# Designing a nanobody against alpha-ribazole phosphatase

The target is alpha-ribazole phosphatase from Roseburia: MKVYLMRHGETDYNKKGLIQGTLDIPLNEFGLELAEKTKEGFKKEGLTFDYCYCSPLIRARQTAEIILRGTDTPLSYDERIREMNFGEGEGQKLADLSWNPALKNIDALFHAPEQYRATEQGESYEALLARVEDFLKHEIFPLEEKMKRVLICCHGGIIRAFLAYIKGLEIKDFWNSHQPNCSVNILEVKNQKIRILEEHKIYYTLPEEKKGSIL

The starting binder is a nanobody: QVQLVESGGGSVQPGESLRLSCQASGRLVDFYSVAWYRQAPGKQRELVARIHRSGIMVYGDSAWGRFTISRDNTRNTVYLQMTSLNVEDTAVYYCNGKRIIDEATLRTESYWGRGTQVTVSS

Predicted structure:
Amino acid sequence: MKVYLMRHGETDYNKKGLIQGTLDIPLNEFGLELAEKTKEGFKKEGLTFDYCYCSPLIRARQTAEIILRGTDTPLSYDERIREMNFGEGEGQKLADLSWNPALKNIDALFHAPEQYRATEQGESYEALLARVEDFLKHEIFPLEEKMKRVLICCHGGIIRAFLAYIKGLEIKDFWNSHQPNCSVNILEVKNQKIRILEEHKIYYTLPEEKKGSIL
Amino acid sequence: QVQLVESGGGSVQPGESLRLSCQASGRLVDFYSVAWYRQAPGKQRELVARIHRSGIMVYGDSAWGRFTISRDNTRNTVYLQMTSLNVEDTAVYYCNGKRIIDEATLRTESYWGRGTQVTVSS
Repeated sequence: MKVYLMRHGETDYNKKGLIQGTLDIPLNEFGLELAEKTKEGFKKEGLTFDYCYCSPLIRARQTAEIILRGTDTPLSYDERIREMNFGEGEGQKLADLSWNPALKNIDALFHAPEQYRATEQGESYEALLARVEDFLKHEIFPLEEKMKRVLICCHGGIIRAFLAYIKGLEIKDFWNSHQPNCSVNILEVKNQKIRILEEHKIYYTLPEEKKGSIL
Repeated sequence: QVQLVESGGGSVQPGESLRLSCQASGRLVDFYSVAWYRQAPGKQRELVARIHRSGIMVYGDSAWGRFTISRDNTRNTVYLQMTSLNVEDTAVYYCNGKRIIDEATLRTESYWGRGTQVTVSS
């Protein structure tokens, strides 16, 4: 079975460098366009999906709705694949982390991950990876004999958690993976085994001036 | 201190099988994951297979379809069953264990065995 792990399209928070997490920010106009171009790219490659898991956050829902428009692909929402809760960092600028002492812990989350300690408002790396493990074990592996291609539409942080879990990355390297909006990571699941086939694949063409962001 | 000791390496012909063992001096269940890595001369160390405490198994491309990782928590041992060996499988095979040492930060500590040589030649 192949699993297509996709990041949602662009939001205004992505464009402005604002931390989103659990904030329910919709796609911007460019984000809608990226999802449409990604759908066209899937069609050109003859890709169809037997099932879709989607984060309940609106930016992932809007992306999945565009990708699956005109198909009979069943879709379910799953809380385990929603974005990391960044706690007191949500709504803050990434650029403010380096100088604002009130955001020192969130600065550590992104720039010194092994020093990050989650508050009651936020989520630890342990809790994030536990959600990934639980989702793989109870949703993905049981589908292996039933499905050929599964789409997972979610977020930049949770995608990095899937990859870090599978690769066995040290937590200090958690944010090193490049994950553009509407990028796809392809996994293979067979005989209770998992591997990564491809990372951050793009099915659309962008102007070269655009660069990926951490979030 | 926890130690990991590999055994079961040796010389075999192409198409033959070997079973490697990694025995922990402490409890195997205290590891978040246990993995086999290999390093051929002049190459970078690569993942062969990993087993997580949950039982989820991850395989590198070189091991896919040929190798199987398993564990016996009562013997504190992780196994690598290698089948259909070829010359490209010649390497030193290392056992690696990871423990979570700080739950709040998810810091891990890695424990490496000294390795066991596998040689495949006709």

Residues are numbered sequentially along each chain, not by an antibody scheme. The target site includes helices bearing acidic E126 and E133 and aromatic Y165, loops bearing R117 and G168 to E170, and a strand containing K193 to R195. The nanobody meets it with three binding loops, CDR1 to CDR3, and part of its framework. All structures and binding outcomes here are computational estimates, not measurements.

## 1. D102S/A104G

What does D102S/A104G do in CDR3? The modelled interface deteriorates, and no reliable pose emerges. Binder D102 originally forms a salt bridge with target R117, while A104 only grazes the target. Lost charge or glycine's flexibility could be responsible.

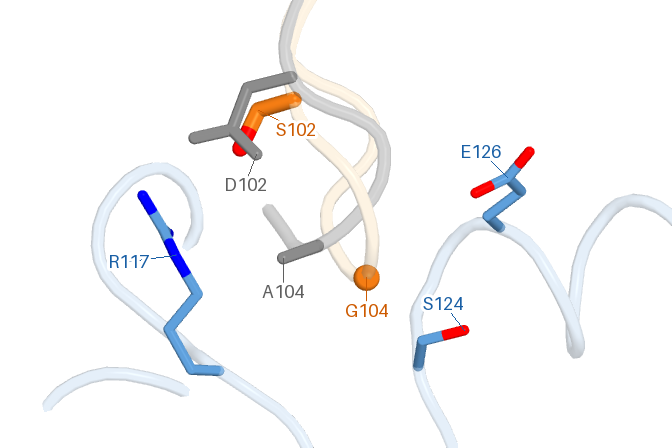
D102S/A104G is shown near target R117, S124 and E126, with old side chains gray, new ones orange and target residues blue. Throughout, dashed lines are the polar contacts of just the one model drawn; the text counts only contacts that most of the models share.

## 2. Y32W

How does Y32W fare in CDR1? The modelled interface deteriorates sharply. The tyrosine rests against target Y165, and the larger tryptophan may not fit there, though its placement is uncertain.

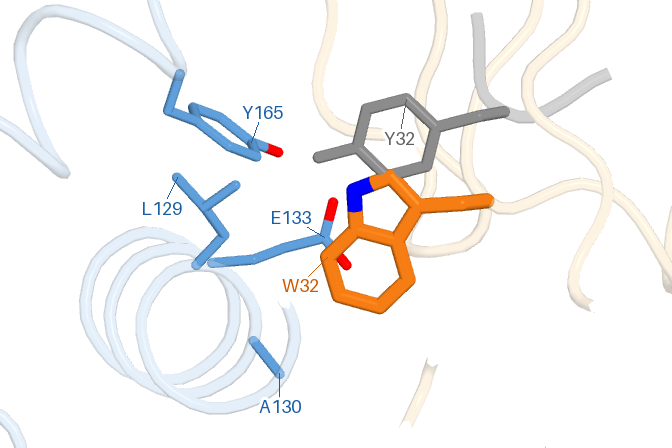
Y32W is shown with target L129, E133 and Y165.

## 3. S110Y

What follows from S110Y in CDR3? The modelled interface deteriorates greatly, leaving no dependable pose. Serine only brushes target E170, but a lightly engaged position may still lack room for an aromatic ring.

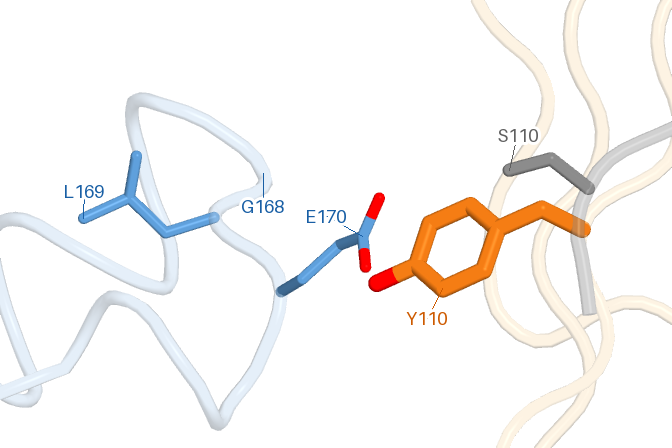
S110Y appears beside target G168, L169 and E170.

## 4. R50S/L106D

What happens with R50S/L106D, spanning CDR2 and CDR3? The modelled interface deteriorates severely, and the pose becomes uncertain. Binder R50 originally hydrogen-bonds to the target backbone at I166 and K167, while binder L106 nestles among target Y125, E126, L129 and I171. Serine probably cannot reach as far, and aspartate would bring negative charge to a largely nonpolar patch beside an acid. Either could explain the loss.

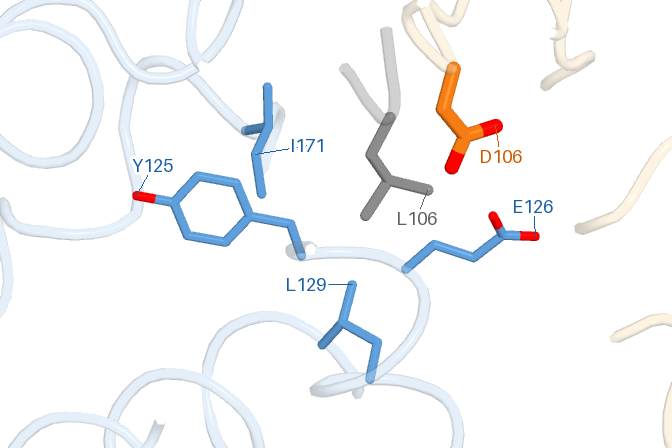
L106D, overlaid on the earlier pose, is shown with target Y125, E126, L129 and I171.

## 5. S54K/T105W

How does S54K/T105W, in CDR2 and CDR3, compare? The modelled interface deteriorates markedly. Binder S54 hydrogen-bonds to target E133 and Y165, and binder T105 lies against target E114 and R117. Both replacements may be too bulky, but no trustworthy pose shows this.

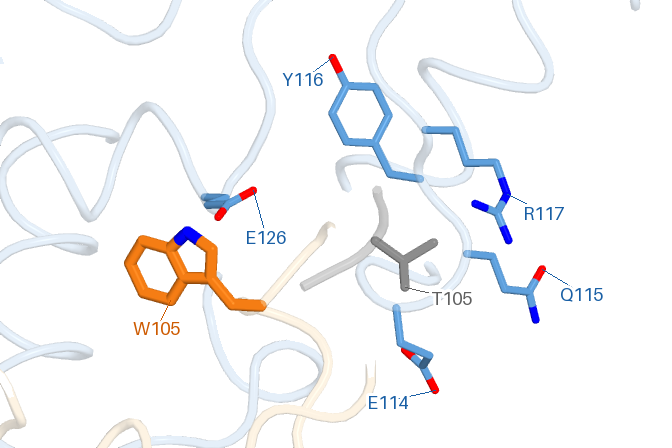
T105W, overlaid on the earlier pose, appears near target E114, Q115 and R117.

## 6. H52Y

What does H52Y do in CDR2? It makes the modelled interface deteriorate steeply. Histidine sits against target Y165, whereas the variant cannot be placed reliably. The longer aromatic side chain may crowd this spot.

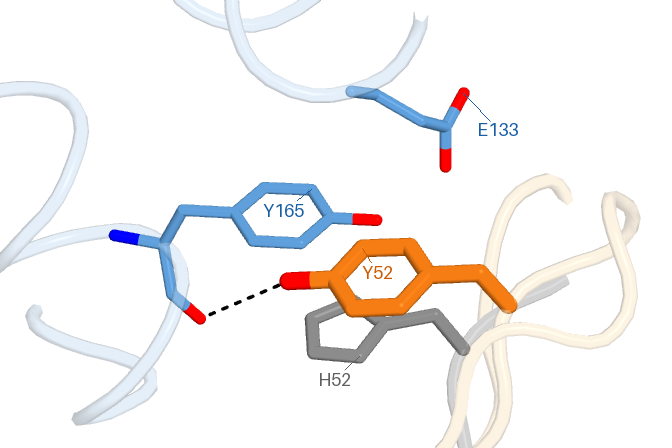
H52Y is shown with target E133 and Y165.

## 7. I56R/A104Y

What comes of I56R/A104Y in CDR2 and CDR3? The modelled interface deteriorates heavily, with no settled pose. Binder I56 touches target E133, F141 and Y165, and those rings plausibly prefer a hydrophobic neighbor to arginine. Added bulk at binder position 104 may also contribute.

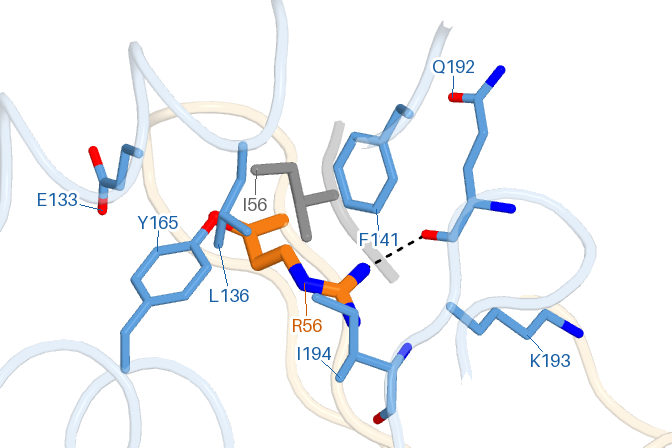
I56R appears among target E133, L136, F141 and Y165.

## 8. R50H/R107E

How does R50H/R107E fare in the same loops? The modelled interface deteriorates sharply, and the binder's placement is unclear. Histidine may be too short to keep arginine's hydrogen bonds to the target backbone. Binder R107 lies against target E114, which could repel a glutamate.

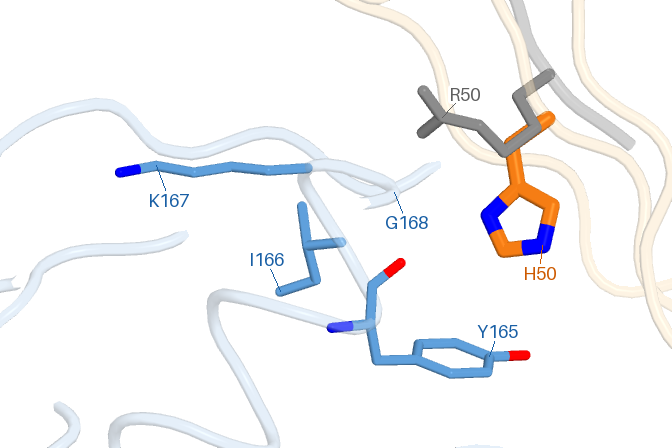
R50H is shown beside target Y165 through G168.

## 9. M57E

What follows from M57E in CDR2? The modelled interface improves greatly, making this variant the best design so far. Glutamate keeps the backbone hydrogen bond to target I194 but gives up methionine's contact with target Q192.

Elsewhere, binder R50 and I56 gain packing against target G168 and K137, respectively, while binder R50, V58 and K98 lose their respective links to target I166, I194 and E170. Negative charge may suit nearby target K193, but no salt bridge to it appears, and the contacts do not clearly explain the gain.

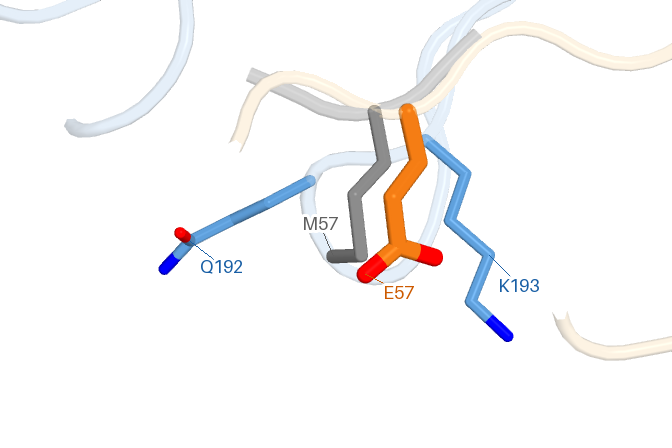
M57E appears with target Q192 and K193.

## 10. A104D

With M57E retained, what does A104D do in CDR3? The modelled interface deteriorates. Alanine only skims target Y116, R117 and S124, whereas aspartate forms a salt bridge with R117. That new contact does not explain the loss, though competition with binder D102 for the same arginine is possible.

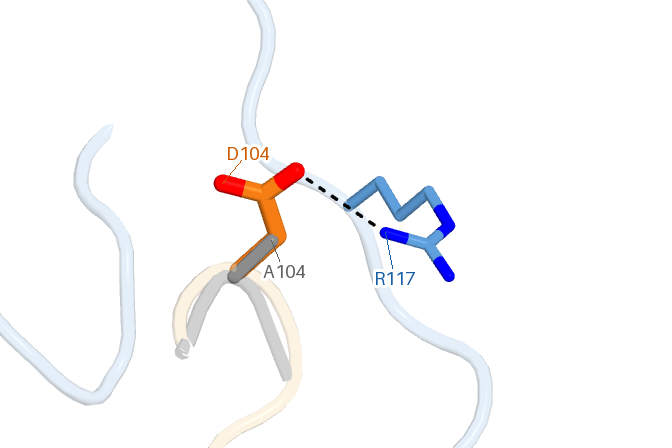
A104D is shown beside target R117.

## 11. Y59I/E103R

How does Y59I/E103R, in CDR2 and CDR3, compare? The modelled interface improves, and both swaps join the best design so far. Isoleucine preserves tyrosine's packing against target K193 and its backbone hydrogen bond to target I194. Arginine turns a like-charge encounter with target E126 into a salt bridge.

Binder E57 also gains a salt bridge to target K193, and binder R50 regains its bond to target I166. The charge reversal is a plausible cause, but neither swap is tested alone.

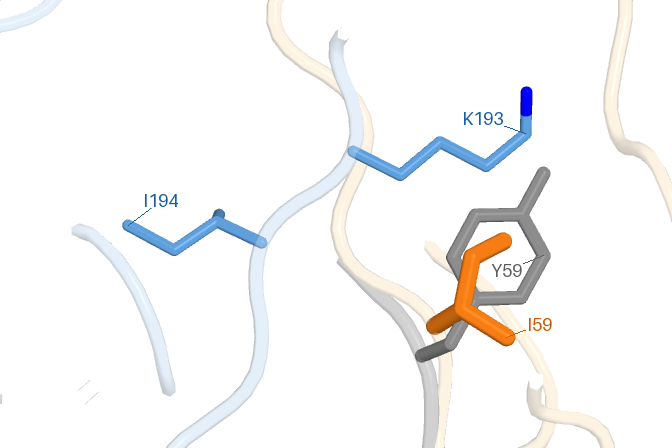
Y59I appears with target K193 and I194.

## 12. S54F/V58G

What happens with S54F/V58G in CDR2? The modelled interface deteriorates severely, without a credible pose. Phenylalanine lacks the hydroxyl that serine can offer target E133 and Y165, while glycine removes the side chain resting against target I166. Either loss could matter.

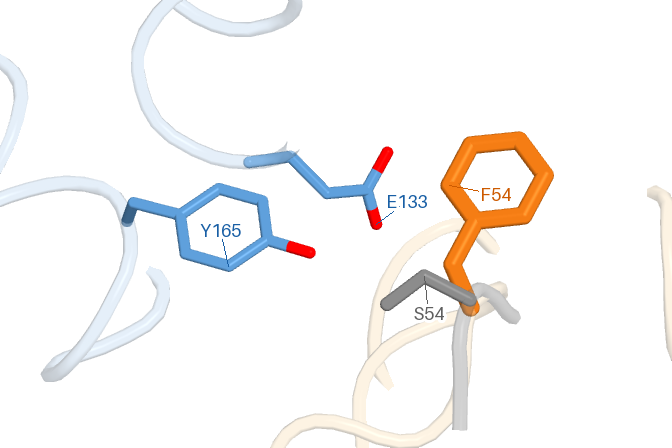
S54F is shown with target E133 and Y165.

## 13. K98Q/T105L

What comes of K98Q/T105L in CDR3? The modelled interface deteriorates greatly. Glutamine keeps the hydrogen bond to the backbone of target G168 but removes positive charge near target E170. Leucine retains threonine's contacts with target Q115 and R117 but not E114, and binder R50 loses its bond to target I166. These modest changes only partly explain the decline.

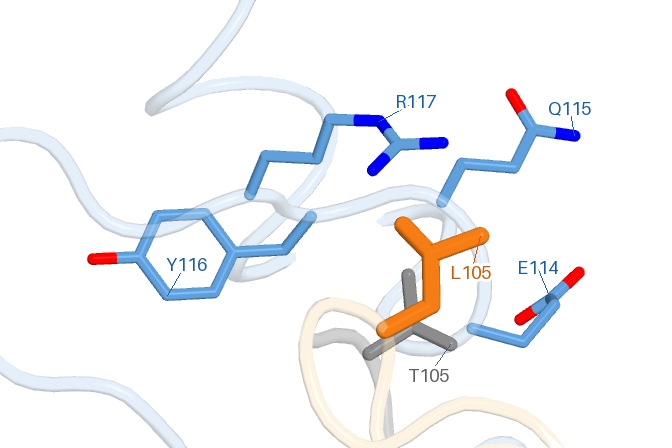
T105L appears beside target E114 through R117.

## 14. E57W

How does E57W fare in CDR2? The modelled interface deteriorates steeply, and the pose is unresolved. Tryptophan cannot reproduce glutamate's salt bridge with target K193, and its bulk may disturb backbone pairing with target I194.

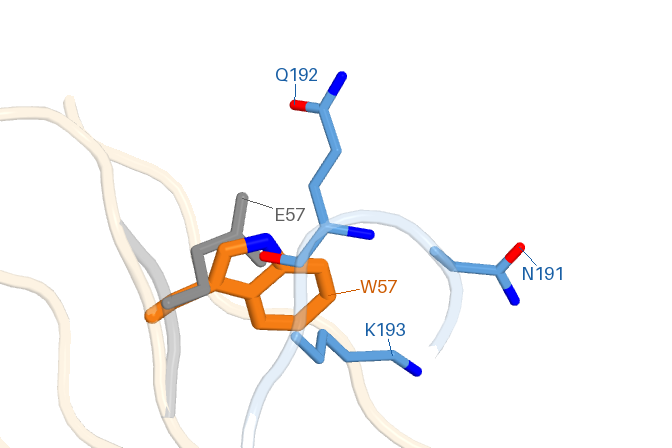
E57W is shown with target N191, Q192 and K193.

## 15. K98H

What does K98H do in CDR3? The modelled interface holds about steady, and the swap is not kept. Histidine trades lysine's hydrogen bond to target G168 for packing against target E170, while binder R50 loses its bond to target I166. The new contact may offset those losses.

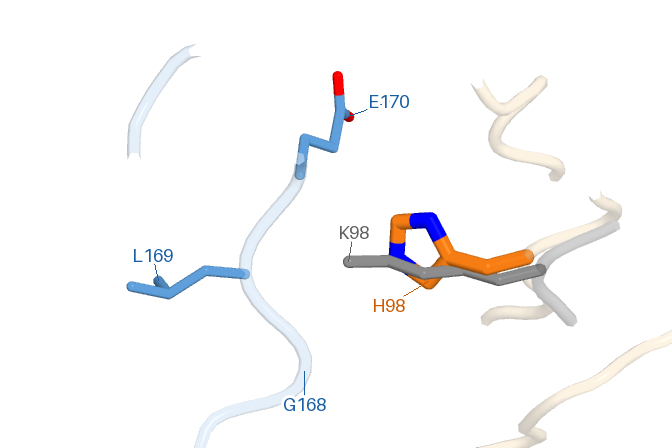
K98H appears near target G168, L169 and E170.

## 16. H52I/S110N

What follows from H52I/S110N in CDR2 and CDR3? The modelled interface improves, so both swaps are carried forward. Isoleucine stays against target Y165 but loses histidine's hydrogen bond to its backbone. Asparagine, like serine, hardly meets target E170.

Binder Y32, I56 and K98 gain packing against target L169, K137 and G168, respectively. This suggests a closer overall fit, though neither swap can be credited alone.

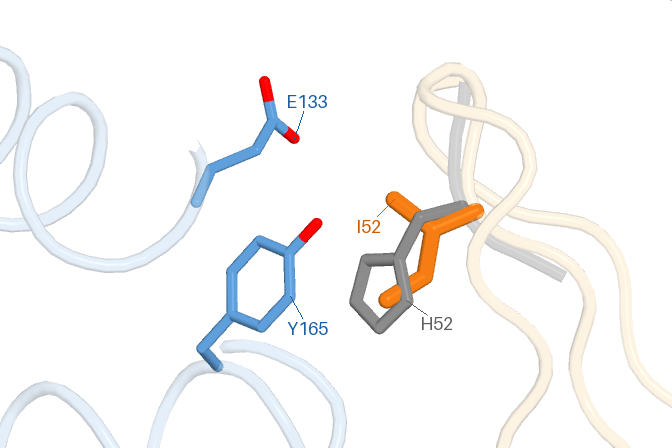
H52I is shown with target E133 and Y165.

## 17. L28I/I52Y

How does L28I/I52Y, in CDR1 and CDR2, compare? The modelled interface deteriorates sharply. Binder position 28 makes no lasting target contact either way. Tyrosine adds a hydrogen bond to the backbone of target Y165, and binder I56, T68 and T108 gain contacts with target E133, K193 and E170, respectively. However, binder Y32, R50 and I56 lose their respective packing against target L169, G168 and K137, suggesting that the ring displaces its neighbors.

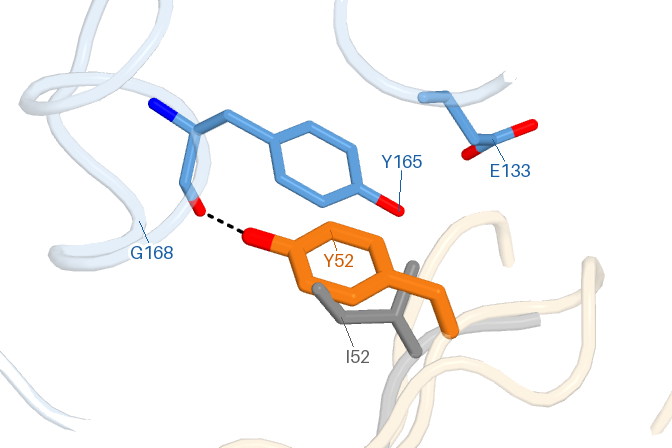
I52Y appears with target E133, Y165 and G168.

## 18. I52Y/R99L

What happens with I52Y/R99L in CDR2 and CDR3? The modelled interface again deteriorates greatly. Neither residue at binder position 99 steadily touches the target. Tyrosine bonds to the backbone of target Y165, and the same packing against target L169, G168 and K137 disappears. Together with H52Y alone, this points to tyrosine at position 52 as the likely problem.

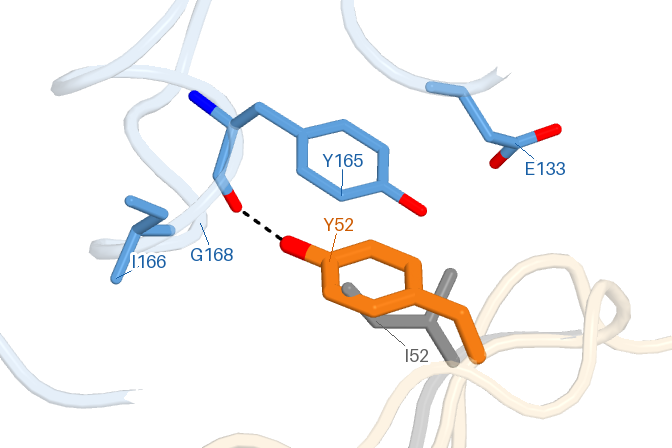
I52Y is shown near target E133, Y165, I166 and G168.

## What the predictions favor

The best design overall carries H52I/M57E/Y59I/E103R/S110N: QVQLVESGGGSVQPGESLRLSCQASGRLVDFYSVAWYRQAPGKQRELVARIIRSGIEVIGDSAWGRFTISRDNTRNTVYLQMTSLNVEDTAVYYCNGKRIIDRATLRTENYWGRGTQVTVSS

Its interface is confidently predicted and greatly improved over the start.

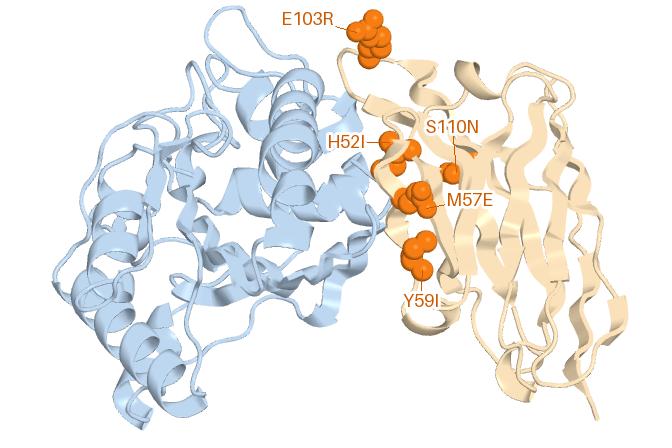
The final complex shows the target in pale blue and the binder in pale orange, with changed side chains as orange spheres.

The predictions favor a CDR2 whose backbone pairs with target I194 at positions 57 and 59. Glutamate at 57 is the only swap that helps when tested alone, and in the final design it meets target K193. Nearby, framework W64 covers the target strands and framework D61 pairs with target R195.

Around target Y165, the preferred binder has aliphatic I52 and I56, small polar S54, and long R50 reaching the target backbone. Binder Y32 and V58 add packing against target L169 and I166.

In CDR3, the favored pattern is hydrophobic L106 against target Y125, L129 and I171, with small residues at binder positions 104 and 105. Complementary charges accompany them: binder K98, D102 and R103 face target E170, R117 and E126, respectively.

The predictions argue against tryptophan at binder positions 32 and 57, tyrosine at 52 and 110, and aspartate at 104. An added hydrogen bond or salt bridge does not guarantee a better modelled interface, especially when surrounding packing is lost.